# Mutations in a nanobody against a bacterial immunoglobulin-like domain

Target sequence: MVELHESSLHPTGVVHLSADFIWETCEDTGGTSRAASDVTVTITPSASGEEILLGRPIPKGERSTVDASFDLPADLQTGPAILALRTHSGDTIDVELPIDITTAPAT

Starting nanobody (VHH): QVQLQESGGGLVQAGGSLRLSCAASGNISSIKLMGWYRQAPGKEREFVAAIFRGGRTEYADSVKGRFTISRDNAKNTVYLQMNSLKPEDTAVYYCASLRENYWGQGTQVTVSS

Predicted structure:
């Protein structure tokens, strides 16, 4: 499961997400599942359609867990966006979360 | 599109039992892993149990030996048998398709002391 936690969803903010079961091989009998080796987290503002790479987290632990934070760029387009976690080999995952990017707080 | 519907929640005394059900419908042929998460008031949602299409199971340490996940493939339904319930098990329980990120609406379980 991919879950968005308490985050600062604005330019220069921080996205915190977690995910379990991020395997590229999903053994459903007594065998060993293998953690995904190519995981991407991206954000795509709807207004621009530009997919922006936030990071390549490494799944860890018995359930192949990602628990990571990603900095949002200063020039990120505000408004509706898609936050996505994807894997790219084997049994692929493609999870998209609709979010809203607000304006940065005044400094 | 996948729809998940939980049922079987309720109020039970500590030491009691409940059985939760999760019926899956829609485009379910690609789902490999179903399970349960729970969220207590003021806490983050946490993993409870999962079952693979082939029958392999996974459990959170806090529920091992007390909870049993099972499935009925003919009904496209997953069950969570909860025994020896504790007040700490009080939460909204969510059914999920764990790799496709579909969630049910949740069912309340309240365990009174």
């Amino acid at each position: 499961m991919v879950e968005l936690h308490e985050s600062s969803l604005h330019p220069t903010g921080v996205v915190h997400l977690s995910a379990d079961f991020i395997w590229e091989t999903c053994e459903d009998t007594g065998g060993t599942s293998r953690a995904a080796s190519d995981v991407t987290v991206t954000i795509t503002p709807s207004a621009s359609g530009e997919e922006i790479l936030l990071g390549r987290p490494i799944p860890k632990g018995e359930r192949s867990t990602v628990d990571a934070s990603f900095d949002l760029p200063a020039d990120l387009q505000t408004g509706p966006a898609i936050l996505a976690l994807r894997t790219h080999s084997g049994d692929t995952i493609d999870v998209e979360l609709p979010i809203d990017i607000t304006t940065a707080p005044a400094t | 599109q996948v729809q998940l519907q939980e049922s079987g929640g309720g109020l039970v005394q500590a030491g009691g039992s409940l059985r939760l059900s999760c019926a899956a419908s829609g485009n379910i042929s690609s789902i490999k892993l179903m399970g349960w998460y729970r969220q207590a008031p003021g806490k983050e949602r946490e993993f409870v149990a999962a079952i693979f299409r082939g029958g392999r199971t996974e459990y959170a340490d806090s529920v091992k030996g007390r909870f049993t996940i099972s499935r009925d493939n003919a009904k496209n339904t997953v069950y969570l048998q909860m025994n020896s319930l504790k007040p700490e098990d009080t939460a909204v329980y969510y059914c999920a398709s764990l790799r496709e990120n579909y969630w049910g609406q949740g069912t309340q379980v309240t365990v009174s002391s």

The target is a bacterial spore germination immunoglobulin-like domain-containing protein from Microbacteriaceae. The site comprises its N-terminal strand (M1 to E3), the strand residues D20, I93, V95 and L97, a loop running from F21 to G30, and the loop residues R63 and D91. Numbering is sequential along each chain, with no antibody scheme applied, and residues belong to the nanobody unless labelled as the target's.

All structures and changes in binding described here are computed, and none is measured. Each candidate is made from the baseline, the best design at that point, and compared with it.

Candidate 1. The mutation is R to M at position 99 in CDR3, where arginine hydrogen-bonds to the backbone of target F21, W23 and D91 and rests against target C26 and I93. Predicted binding is greatly reduced, and no reliable complex is modelled. Methionine is long but cannot donate side-chain hydrogen bonds, so an anchor is probably lost.

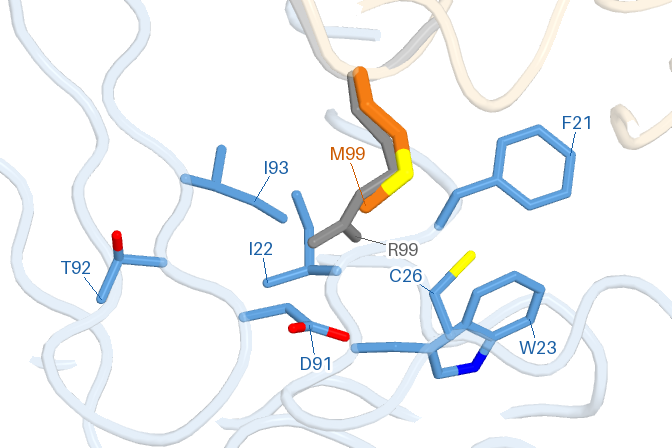
R99M near target F21, W23, C26, D91 and I93, with the old side chain gray, the new one orange and target residues blue. The close-ups each come from a single predicted structure, whose polar contacts are dashed; the text follows the consensus of the predictions, so the two can differ.

Candidate 2. Two CDR3 mutations are combined: S to R at position 97, which grazes target M1, and R to N at position 99, the residue bonded to the target backbone. The pair is predicted to be strongly deleterious, again leaving the binding geometry uncertain. Asparagine can donate hydrogen bonds but may be too short to replace arginine, although R97 could also contribute.

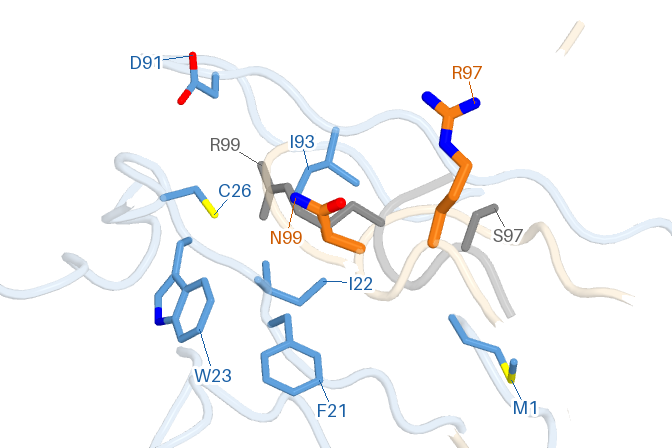
R99N and S97R with target M1, F21, W23, C26, D91 and I93.

Candidate 3. The mutations are R to P at position 56 in CDR2 and Y to F at position 102 in CDR3. R56 lies against target D28 and hydrogen-bonds to target S33 and the backbone of target E27, while Y102 only brushes target M1. Predicted binding is improved, and both mutations enter the baseline. P56 sits against target T29, and F102 remains peripheral. K32 gains contact with target C26, including a hydrogen bond to its backbone, and L33 reaches target W23, while R45 loses its salt bridge to target E3. Proline may stiffen CDR2 in a shape that suits the target loop, but neither mutation is tested alone.

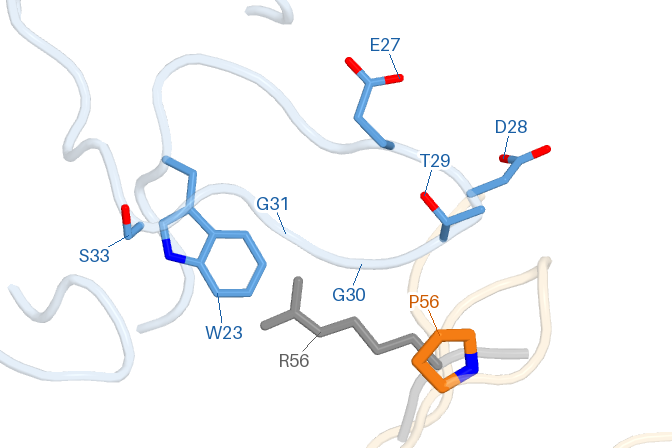
R56P beside the target loop, including E27, D28, T29 and S33.

Candidate 4. This candidate carries P to L at position 56, next to target T29, and L to V at position 98 in CDR3. L98 contacts target M1 and F21 and shares a main-chain hydrogen bond with that methionine. By the model, the nanobody is much less likely to bind, and it cannot be placed with confidence. Shorter, β-branched valine may fill the space poorly, or CDR2 may miss the rigidity of proline.

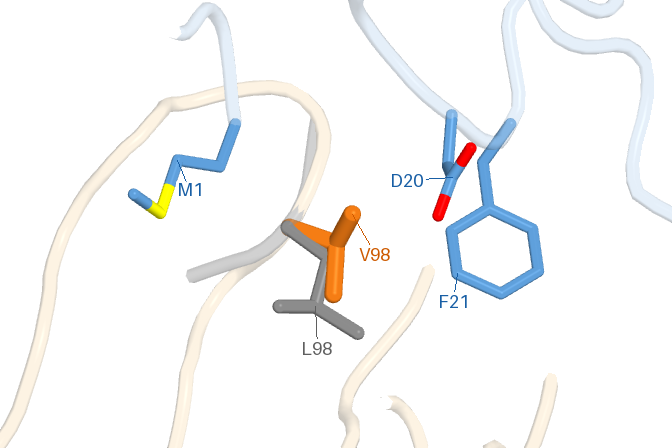
L98V with target M1, D20 and F21.

Candidate 5. In CDR1, L to A at position 33 trims a side chain that touches target F21 and W23. Predicted binding is weaker. A33 makes no lasting contact, and K32 exchanges its hydrogen bond to target C26 for a salt bridge with target D91. A methyl group is probably too small to cover the two aromatic rings.

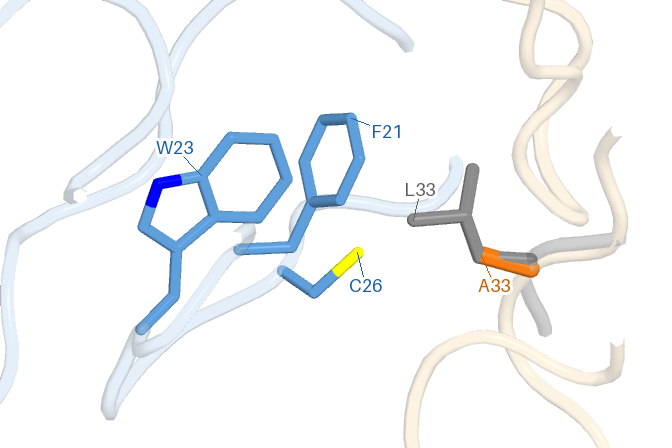
L33A with target F21, W23 and C26.

Candidate 6. The mutations are G to L at position 55, in CDR2 at the edge of target D28, and L to Y at position 98, against target M1 and F21. Together they are expected to reduce affinity sharply, and no dependable bound structure emerges. The CDR2 turn may need the flexibility of glycine, or the tyrosine hydroxyl may suit a nonpolar site poorly.

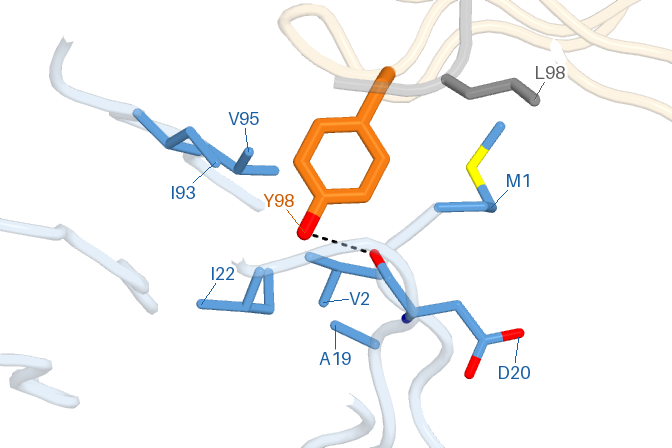
L98Y among target M1, V2, D20, I22, I93 and V95.

Candidate 7. A single mutation, L to H at position 98, replaces the side chain lying against target M1 and F21. Predicted binding is far weaker, with no trustworthy model of the complex. The likely cost is placing a polar ring against hydrophobic side chains.

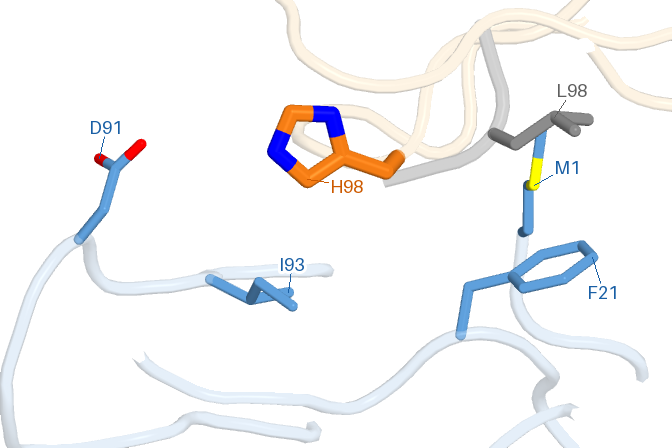
L98H with target M1, F21, D91 and I93.

Candidate 8. K to N at position 32 in CDR1 accompanies R to Y at position 53 in CDR2. K32 lies along target C26 and bonds to its backbone, and R53 forms a salt bridge with target D28. A large reduction in binding is predicted. N32 hardly reaches target C26, and Y53 has no persistent partner. Both mutations remove a positive charge beside an acidic loop, so either could be responsible.

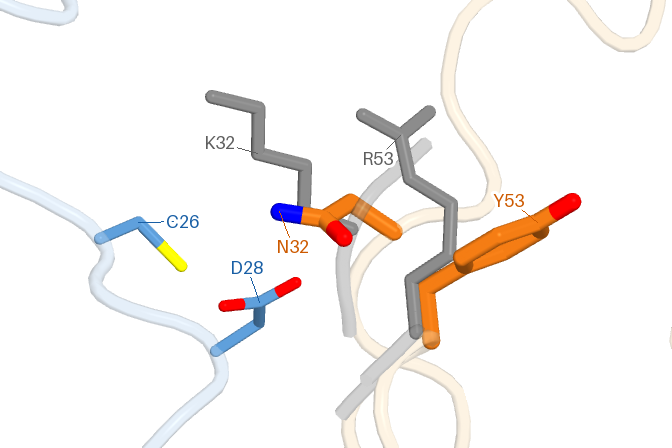
K32N and R53Y with target C26 and D28.

Candidate 9. The mutation is F to E at position 52 in CDR2, whose ring contacts target W23, C26 and G30. It is predicted to be highly deleterious. E52 retains only target W23, and the R53 salt bridge and K32 hydrogen bond to the loop disappear. Glutamate gives up nonpolar surface and is probably repelled by target E27 and D28.

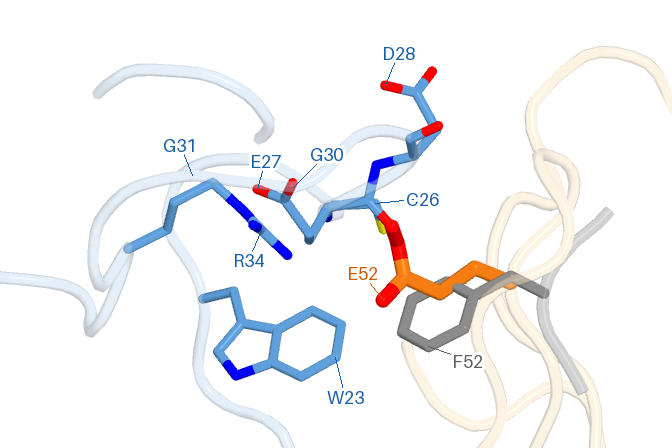
F52E with target W23, C26, E27, D28 and G30.

Candidate 10. R to Y at position 53, the salt-bridge partner of target D28, is now made alone. Predicted binding is much weaker. Y53 only skims that aspartate, and K32 loses its bond to target C26. This mutation could therefore account for the result of candidate 8, plausibly through loss of the charge pair.

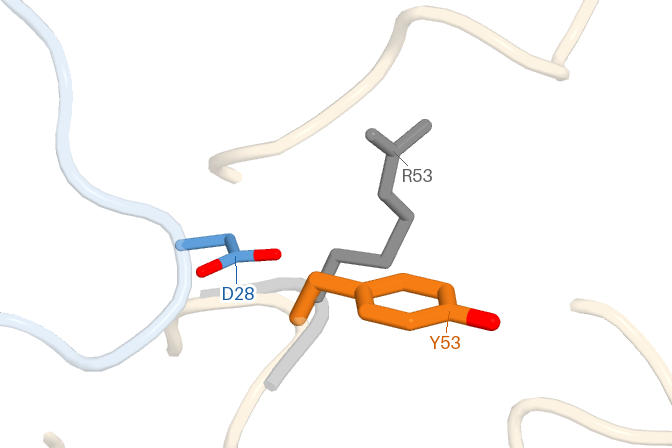
R53Y beside target D28.

Candidate 11. The mutations are F to I at position 52, against target W23, C26 and G30, and E to V at position 100, a CDR3 residue on the fringe of target V95. The combination is expected to reduce affinity greatly. I52 keeps target W23 and C26 but not G30, and V100 has no stable contact. Hydrogen bonds from Y37 to target D20 and from G54 to target D28 are lost. A flat ring may seat the loop better than isoleucine does, though V100 may share the responsibility.

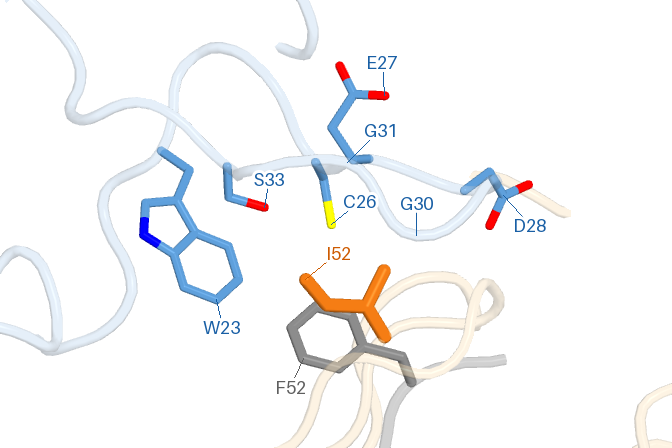
F52I with target W23, C26, D28 and G30.

Candidate 12. R to Y at position 53, the partner of target D28, is paired with L to F at position 98, beside target M1 and F21. Predicted binding is reduced. Y53 rests on target D28 without a salt bridge. F98 keeps the main-chain bond and the contact with target F21, but no longer packs against target M1. The decline is smaller than with Y53 alone, suggesting that phenylalanine is tolerated and may partly compensate, although the contacts do not show how.

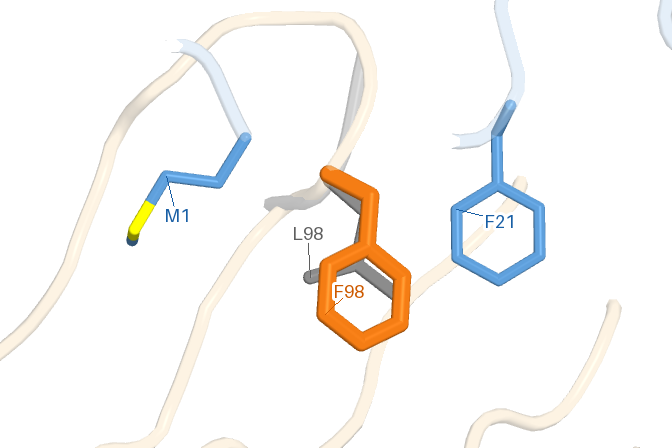
L98F with target M1 and F21.

Candidate 13. The mutation is K to H at position 32, where lysine contacts target C26 and bonds to its backbone. By the model, this candidate is less likely to bind. H32 hydrogen-bonds to target D28 instead, and R45 regains its salt bridge with target E3. The length and charge of lysine appear to suit the loop better.

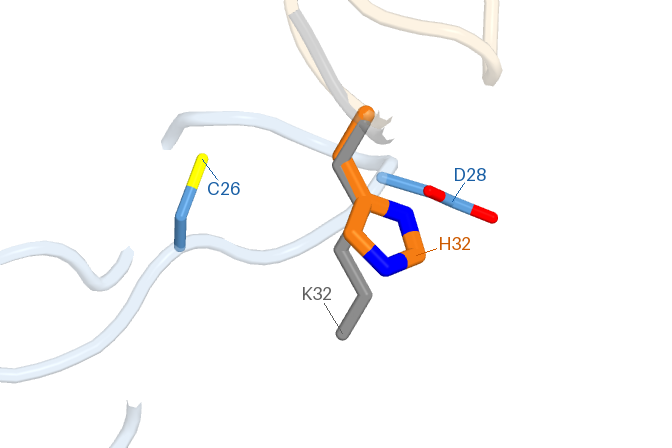
K32H with target C26 and D28.

Candidate 14. In CDR2, E to L at position 58 replaces a glutamate that forms a salt bridge with target R63. The mutation is expected to enhance affinity, and it joins the baseline. L58 makes only marginal contact with target F21 and W23, and the backbone of Y59 loses a hydrogen bond to target R63. These contacts do not readily explain the gain. Removing a negative charge near an acidic target, or from beside its aromatic patch, may help.

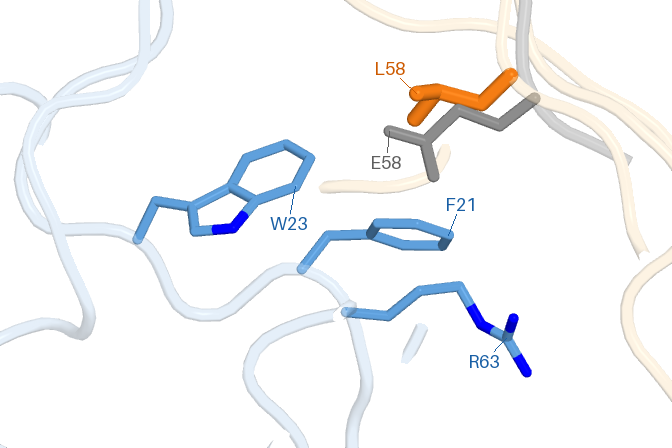
E58L with target F21, W23 and R63.

Candidate 15. The mutations are P to Y at position 56, against target T29 and G30, and L to M at position 98, against target M1 and F21. Predicted binding is weaker. Both new residues keep the same partners, so the contacts leave the result unexplained. Greater flexibility at either position is a possible cause.

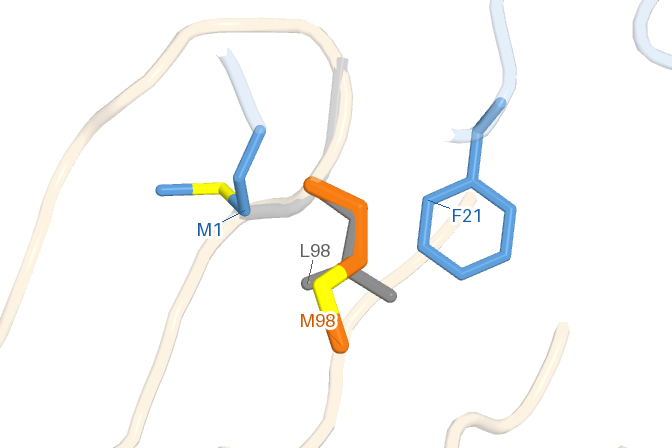
L98M with target M1 and F21.

Candidate 16. S to M at position 97 is combined with F to M at position 102, two CDR3 residues that only graze target M1. The pair is predicted to be deleterious. Neither methionine settles against the target, while K32 loses its bond to target C26 and P56 its contact with target G30. The effect may be indirect, through the shape of CDR3.

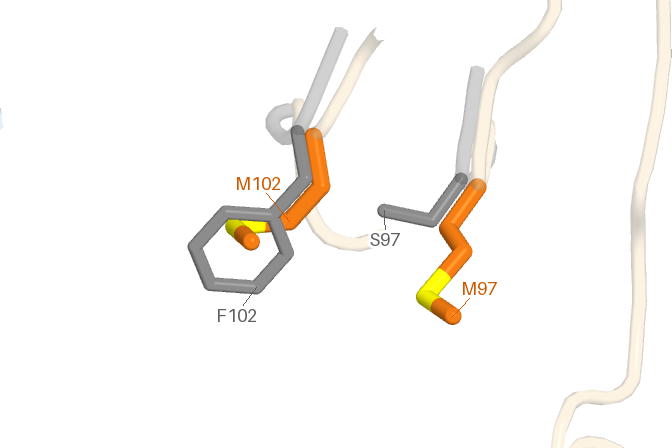
S97M and F102M, with no target residue close enough to be drawn.

The best design overall is candidate 14, which carries P56, L58 and F102. Its predicted binding is much stronger than that of the starting nanobody, and its interface is modelled with moderate confidence.

Final sequence: QVQLQESGGGLVQAGGSLRLSCAASGNISSIKLMGWYRQAPGKEREFVAAIFRGGPTLYADSVKGRFTISRDNAKNTVYLQMNSLKPEDTAVYYCASLRENFWGQGTQVTVSS

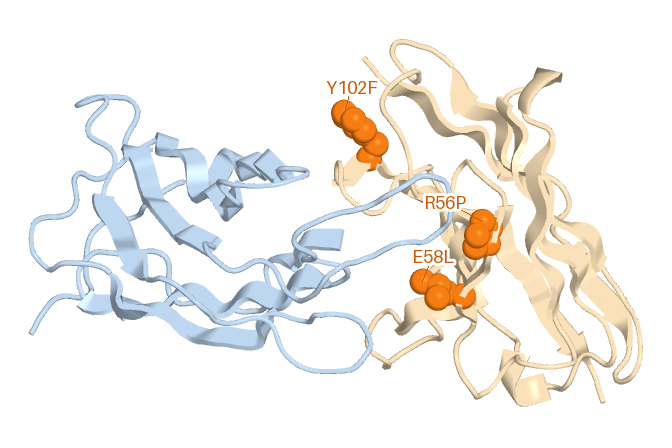
The final complex, with the target pale blue, the nanobody pale orange and side chains that differ from the start as orange spheres.

Against this target, the predictions favor nonpolar cover for its M1, F21 and W23. This comes from L33, F52 and a hydrophobic residue at position 98, with leucine the best-supported choice. Y37, F47, A96, N101 and W103 also line the interface but are not varied. The predictions further favor long, positively charged side chains: R99 for the target backbone at F21 and D91, R53 for target D28, and K32 for the backbone of target C26. Leucine is preferred to glutamate at position 58, and P56 is supported only together with F102. The changes to avoid, by the model, are a small residue at position 33, an acidic one at 52, a polar ring at 98, and loss of the basic side chains at 32, 53 and 99.